# Designing a minibinder against a helix-turn-helix protein

The target is a helix-turn-helix type 11 domain-containing protein from Eubacteriales.

Target sequence: MGVYERRLMIVEMLSVAKRITYHYLAQELSVSVETIRTDIIALMCIYPIEITRGRNGGVKLADGYPVRRKLLGEEEAALLMDLRAQLTGEKLKMMDNIILQLAAH

Starting binder: DELLEKLKEAKEKIKFYKKEVEEIYEENEDELEEEDKEIFEIFEKAFEMLEEKVEMLIEMYKSGSGSEEKLEKLAEFLVKRADHAFKQFEKLLQ

The two are predicted to dock like this:
Amino acid sequence: MGVYERRLMIVEMLSVAKRITYHYLAQELSVSVETIRTDIIALMCIYPIEITRGRNGGVKLADGYPVRRKLLGEEEAALLMDLRAQLTGEKLKMMDNIILQLAAH
Amino acid sequence: DELLEKLKEAKEKIKFYKKEVEEIYEENEDELEEEDKEIFEIFEKAFEMLEEKVEMLIEMYKSGSGSEEKLEKLAEFLVKRADHAFKQFEKLLQ
């Protein structure tokens, strides 16, 4: 399972659950807790993820966040595709990674 | 040229958030439990990534890439993510 696919699965799990622990995510996705932390850090740049401490600690999406709707609007997605069209080489690869992480379509 | 200044302001705001996390960590390192240290690291790295994304927007602006309106909207999105993350960090300190 690739990094992008795993991170999309994390978002899907968060969209249907109120709160999920790092341990549960690591177990369900067959990766280390450290890998899950790295995933959460990257996802915090895209989604309003909230972190809780203690015995019932874990991660959640902010209440009412509409994950099943487009994360980016059509205007925002069009912006990324316009910018992408002007890039080459390593900058194009970086933009493609940004688009994939933002799940723009 | 107002967009470049807005992009720079976004970067400085995120850099400020990162610095606040780092300073509080350094001032309290000896008293922090392992869970707290992990939380500080998560926020520091999140702000570092956000700062890098804004720097990429600045580079795109300087190279003449993309429309100014669209660069501005993406910068506002990244600031919104940073503001939310910092608010969450502040809540965890209480």
């Amino acid at each position: 399972m690739g990094v992008y696919e795993r991170r999309l699965m994390i978002v899907e799990m968060l969209s249907v659950a109120k709160r999920i622990t790092y341990h549960y995510l690591a177990q369900e996705l067959s990766v280390s807790v450290e890998t899950i932390r790295t995933d959460i850090i990257a996802l915090m740049c895209i989604y309003p993820i909230e972190i809780t401490r203690g015995r019932n600690g874990g991660v959640k999406l902010a209440d009412g966040y509409p994950v099943r709707r487009k994360l980016l609007g059509e205007e925002e997605a069009a912006l990324l595709m316009d910018l992408r069209a002007q890039l080459t080489g390593e900058k194009l690869k970086m933009m493609d990674n940004i688009i994939l992480q933002l799940a723009a379509h | 040229d107002e967009l470049l200044e807005k992009l720079k302001e976004a970067k400085e705001k995120i850099k400020f958030y990162k610095k606040e996390v780092e300073e509080i960590y350094e001032e309290n390192e000896d008293e922090l439990e392992e869970e707290d240290k992990e939380i500080f690291e998560i926020f520091e790295k999140a702000f570092e990534m956000l700062e890098e994304k804004v720097e990429m927007l600045i580079e795109m602006y300087k190279s003449g890439s993309g429309s100014e309106e669209k660069l501005e909207k993406l910068a506002e999105f990244l600031v919104k993510r940073a503001d939310h993350a910092f608010k969450q960090f502040e809540k965890l300190l209480q």

Nothing here is measured at the bench: every structure and every outcome is a computational prediction.

## The helices facing the target's strand

The first mutant changes binder glutamate 35 to aspartate, leucine 50 to tyrosine and leucine 92 to glycine. Glu35 lies against target Arg53 and hydrogen-bonds to the Gly54 backbone, Leu50 touches target Cys45, and Leu92 meets target Ile51 and Arg53. Once these are in the sequence, predicted affinity is far lower. No reliable complex emerges, so I cannot divide the blame, and the starting binder remains the working design.

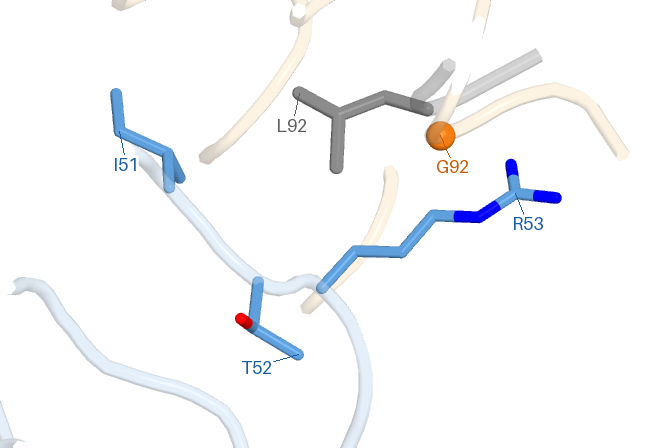
Leucine 92 to glycine, with the old residue gray, the new one orange, and target Ile51, Thr52 and Arg53 blue. Only one of the repeated predictions is pictured each time, with dashes for its possible hydrogen bonds; the discussion ignores those that don't recur across predictions.

On binder helix 3, the next mutant pairs histidine 84 to phenylalanine with glutamine 88 to arginine. The old residues touch target Pro48 and Glu50, respectively. If I had to sum up the prediction, it would be much worse. The binder finds no convincing placement, leaving no contacts to interpret.

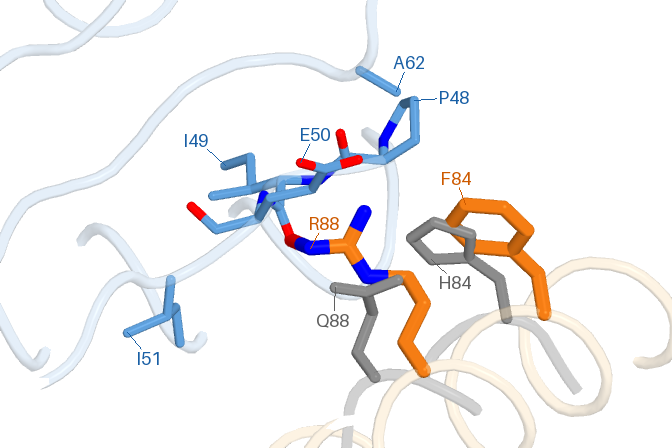
Histidine 84 to phenylalanine and glutamine 88 to arginine, near target Pro48, Glu50 and Ile51.

Now take histidine 84 to phenylalanine alone, again replacing the ring against target Pro48. Modelled with the target, this mutant is seemingly a stronger binder, and it becomes the working design. The binder shifts, and Phe84 reaches target Pro48, Ile49, Glu50 and Ala62, a largely nonpolar patch that probably suits a hydrophobic ring. The comparison also implicates binder Arg88 in the previous loss, despite its nominally complementary charge beside target Glu50.

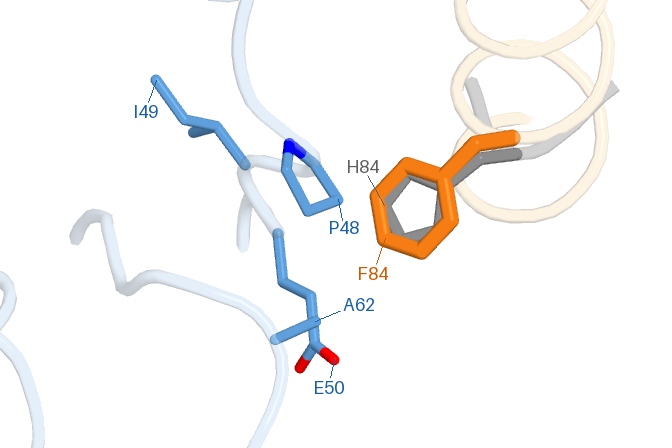
Histidine 84 to phenylalanine, with target Pro48, Ile49, Glu50 and Ala62.

The same helix takes arginine 81 to lysine and leucine 92 to tyrosine. Arg81 runs along target Cys45, Ile46, Tyr47 and Pro48, while Leu92 rests on target Ile51 and Arg53. Under these mutations, computed affinity goes down sharply. With no trustworthy complex, I can only guess that lysine covers less surface or that tyrosine is too bulky.

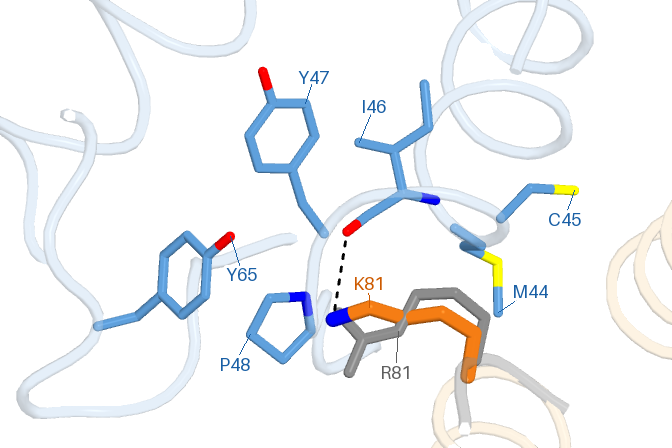
Arginine 81 to lysine, beside target Met44 through Pro48 and Tyr65.

## Around target Met44 and Cys45

Binder alanine 46 to methionine comes with glutamine 88 to alanine. Ala46, on helix 2, sits against target Met44, and Gln88 against target Glu50. Should the binder carry both, its affinity is expected to fall steeply. Met46 touches target Met44 and Cys45, and the binder shifts, bringing its Ile42 onto target Ile51, while Ala88 makes no lasting contact. Crowding at 46 or the lost contact at 88 could be responsible.

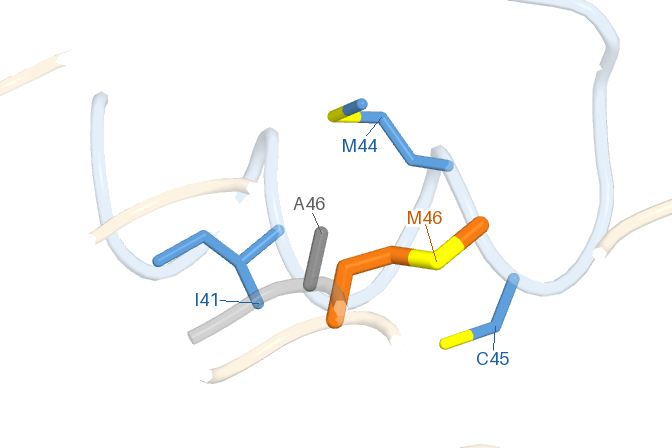
Alanine 46 to methionine, with target Ile41, Met44 and Cys45.

Along binder helix 2, another mutant changes glutamate 35 to methionine, methionine 49 to phenylalanine and glutamate 59 to aspartate. Glu35 engages target Arg53 and Gly54, Met49 covers target Ala42 and Cys45, and Glu59 has no regular partner. The combination greatly weakens predicted affinity. No dependable arrangement appears; methionine cannot hydrogen-bond as glutamate does, but that mutation is not isolated.

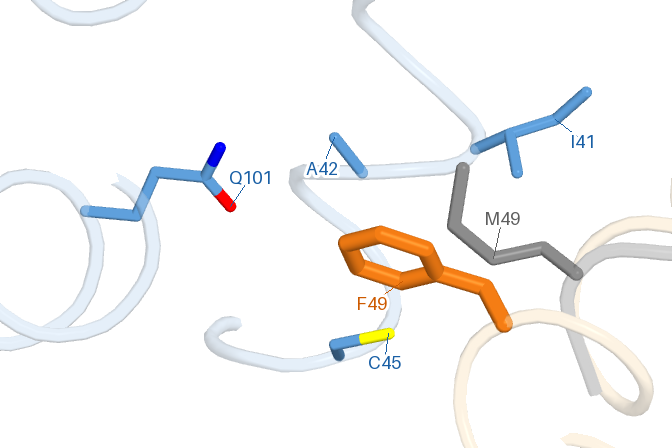
Methionine 49 to phenylalanine, near target Ile41, Ala42, Cys45 and Gln101.

Binder phenylalanine 43 to arginine replaces a ring lying on target Met44 and Ile51. With arginine in place, predicted affinity is far lower. The complex becomes uncertain, plausibly because burying a charge against two hydrophobic side chains is costly.

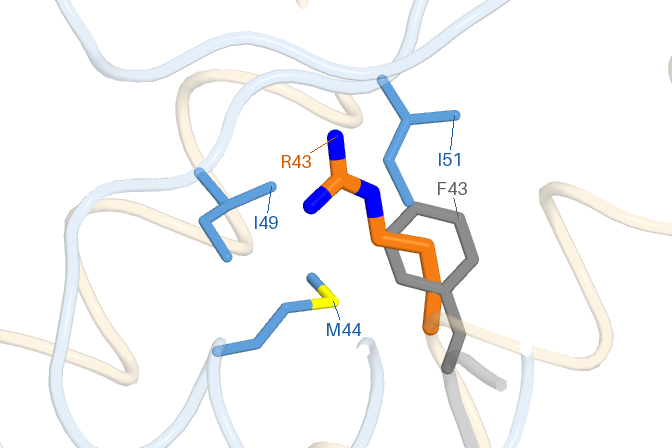
Phenylalanine 43 to arginine, with target Met44, Ile49 and Ile51.

Next come binder methionine 49 to tryptophan, arginine 81 to leucine and phenylalanine 84 to leucine. On the target, the old residues cover Ala42 and Cys45, the Cys45 to Pro48 stretch, and the patch around Pro48, respectively. My short verdict on the prediction is much worse. Three contacting side chains change shape at once, and there is no credible complex to say which matters.

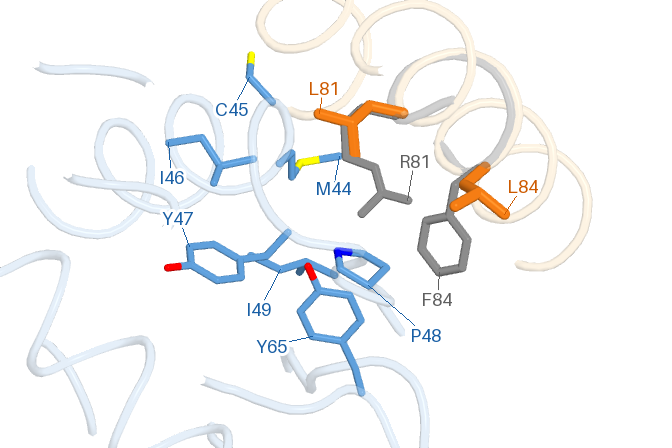
Arginine 81 to leucine and phenylalanine 84 to leucine, laid onto the earlier design's pose beside target Met44 through Ile49.

## The turn from target Ile46 to Glu50

This mutant combines binder glutamate 33 to aspartate, leucine 50 to methionine and phenylalanine 77 to histidine. Glu33 sits in a loop without a stable target contact, Leu50 touches target Cys45, and Phe77 touches target Ile46. In the modelled complex it appears to bind more strongly, and all three mutations enter the working design.

Asp33 stays unengaged, Met50 reaches target Met44 as well as Cys45, and His77 keeps the contact with target Ile46 while hydrogen-bonding to its backbone. The flexible methionine or the new hydrogen bond could explain the gain, but neither is tested alone.

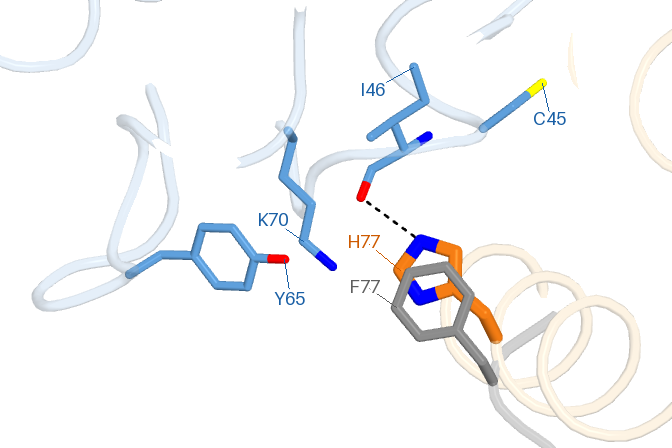
Phenylalanine 77 to histidine, with target Cys45, Ile46, Tyr65 and Lys70.

Binder phenylalanine 84 to glutamate replaces the ring against target Pro48, Ile49, Glu50 and Ala62. Under this mutation, predicted affinity goes down. Glu84 holds no consistent contact, and the binder shifts so that its Gln88 hydrogen-bonds to the backbone of target Ile49 and Ile51. Those bonds apparently cannot repay the lost packing, and target Glu50 may repel the new carboxylate.

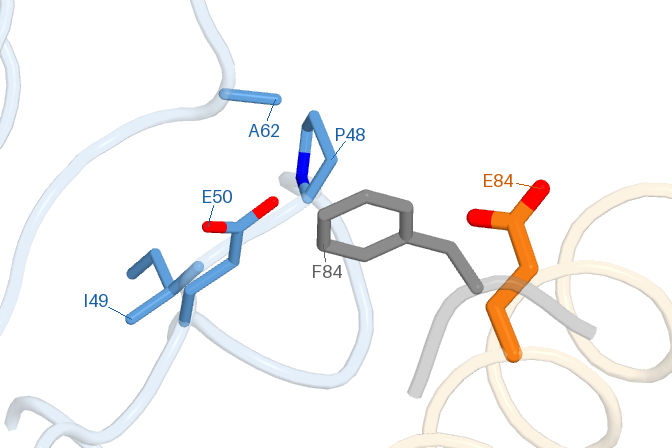
Phenylalanine 84 to glutamate, near target Pro48, Ile49, Glu50 and Ala62.

Phenylalanine 84 to tyrosine adds a hydroxyl to the ring on that same patch. Should the binder carry it, affinity is predicted to fall. Tyr84 touches target Pro48 and hydrogen-bonds to Glu50 but loses Ile49 and Ala62. I suspect that satisfying the hydroxyl draws the ring away from its nonpolar seat.

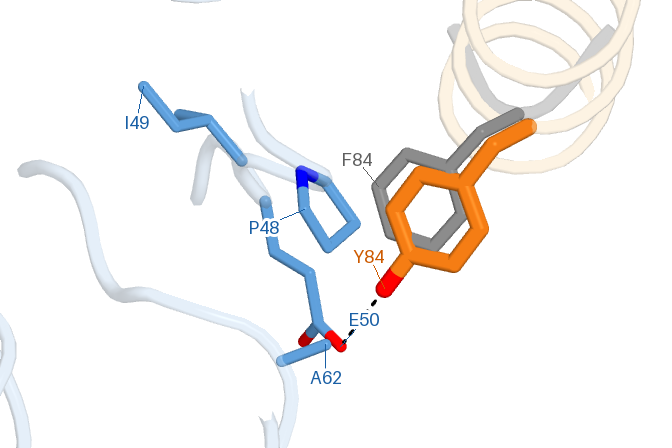
Phenylalanine 84 to tyrosine, beside target Pro48, Ile49, Glu50 and Ala62.

## Across the interface and its margins

Binder isoleucine 42 to methionine is paired with arginine 81 to methionine. Ile42 touches target Met44 and Ile51, and Arg81 follows target Cys45 through Pro48. The pair improves computed affinity and joins the working design. Met42 meets different target residues, Tyr22, Arg37, Ile40 and Ile41, while Met81 keeps the arginine's neighbors. Longer reach at 42, uncharged packing at 81, or both may account for it.

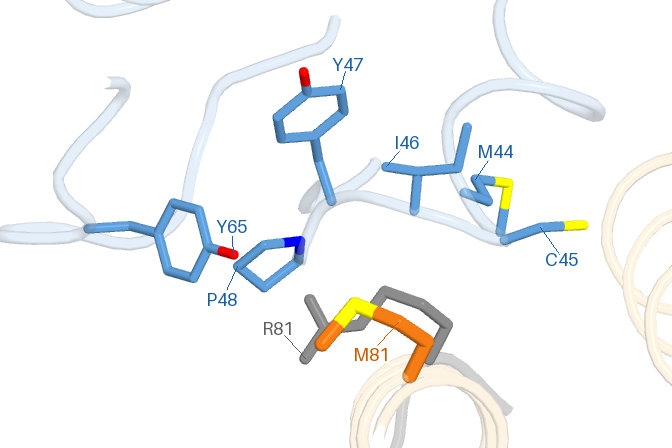
Arginine 81 to methionine, with target Met44 through Pro48 and Tyr65.

Glutamate 20 to threonine, phenylalanine 40 to methionine and lysine 70 to alanine alter one residue in each binder helix, none in sustained contact with the target. Once they are in, predicted affinity is about unchanged, and they are not kept. The replacements are equally unengaged, which may be why, although binder His77 loses its packing against target Ile46.

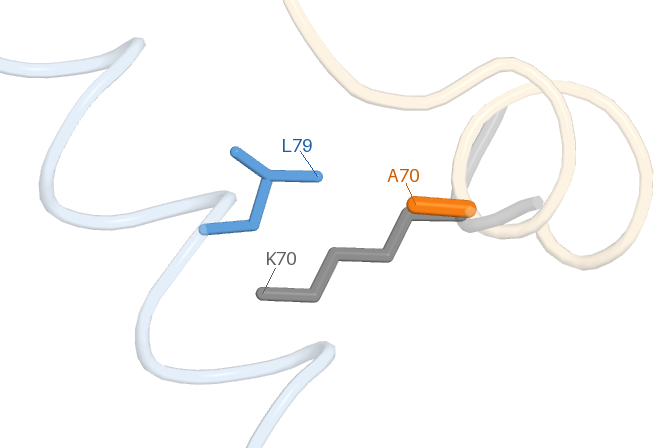
Lysine 70 to alanine near target Leu79, with the old binder laid onto the new pose.

Another mutant changes binder aspartate 36 to glutamate, phenylalanine 43 to tyrosine and methionine 81 to phenylalanine. Asp36 forms a salt bridge with target Arg53, Phe43 covers target Met44 and Ile51, and Met81 lines target Cys45 through Pro48. In a word, the prediction is worse. All three replacements retain their partners and Phe81 adds target Tyr65, but binder His77 loses both its packing and its hydrogen bond with target Ile46. A ring at 81 might displace that histidine, one helical turn away, though the other mutations could contribute.

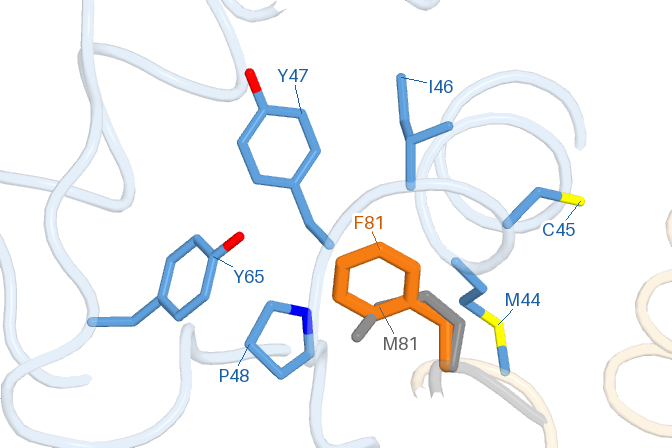
Methionine 81 to phenylalanine near target Met44 through Pro48 and Tyr65, with the old binder laid onto the new pose.

Binder methionine 42 to isoleucine, methionine 81 to arginine and phenylalanine 84 to histidine restore three starting residues. The outgoing side chains sit around target Ile40, Tyr47 and Ala62, respectively. Modelled in complex, this is seemingly a far weaker binder. Ile42 gains target Met44 but loses Tyr22 and Ile40, and Arg81 keeps the same neighbors. His84, like the tyrosine earlier, hydrogen-bonds to target Glu50 but misses Ile49 and Ala62. Added packing by binder Glu38 on target Arg37 and binder Leu92 on target Ile51 apparently does not compensate.

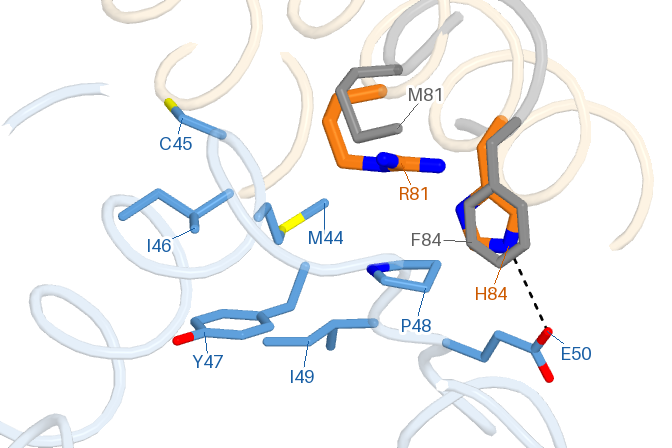
Methionine 81 to arginine and phenylalanine 84 to histidine, along target Met44 through Glu50.

Serine 65 to methionine, lysine 70 to alanine and leucine 71 to lysine fall in a binder loop and early helix 3, where none of the old residues now holds a target contact. Under these mutations, predicted affinity holds roughly steady, and the working design stays. The new residues make no persistent contact either, suggesting that these positions contribute little to the interface.

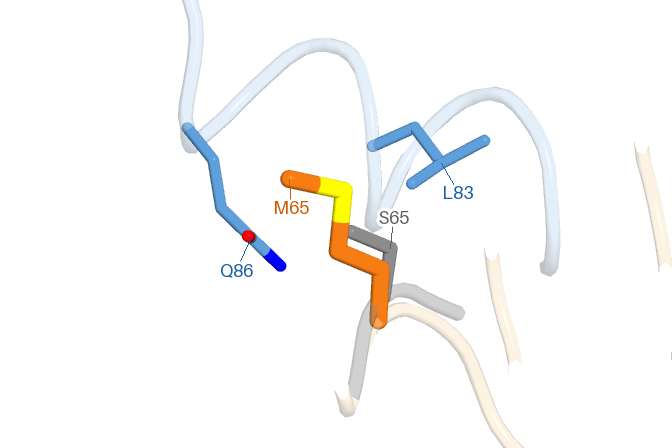
Serine 65 to methionine near target Leu83 and Gln86, with the old binder laid onto the new pose.

## The whole interface

The best design carries Asp33, Met42, Met50, His77, Met81 and Phe84. It is predicted to bind far better than the starting binder, with a confidently modelled interface.

Final binder: DELLEKLKEAKEKIKFYKKEVEEIYEENEDELDEEDKEIFEMFEKAFEMMEEKVEMLIEMYKSGSGSEEKLEKLAEHLVKMADFAFKQFEKLLQ

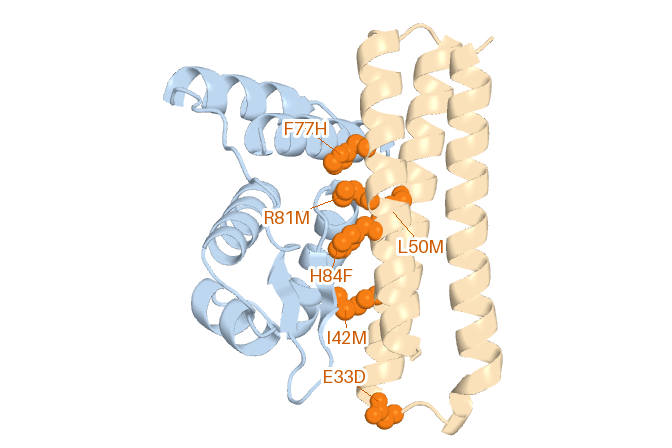
The final complex, with the target pale blue, the binder pale orange and side chains that differ from the start as orange spheres.

The predictions favor a binder that covers the target from Ile40 to Ile51 with mostly nonpolar side chains. On binder helix 2, that means phenylalanine at 43, a small alanine at 46 and flexible methionines at 42, 49 and 50. On helix 3, it means histidine at 77 to reach the target's Ile46 backbone, methionine at 81, phenylalanine at 84 and glutamine at 88. The preferences at 43 and 84 rest on single mutations, whereas most others come from combinations and are less certain. At the polar edge, binder Asp36 and Glu38 pair with target Arg53 and Arg37, and binder Glu35 bonds to the target's Gly54 backbone.

The predictions argue against arginine at binder positions 43 and 88, and against polar or charged side chains at 84. More tentatively, they discourage extra bulk at 46 and aromatic rings at 49, 50 and 81. On this surface, a new hydrogen bond seems a poor trade when it costs hydrophobic packing.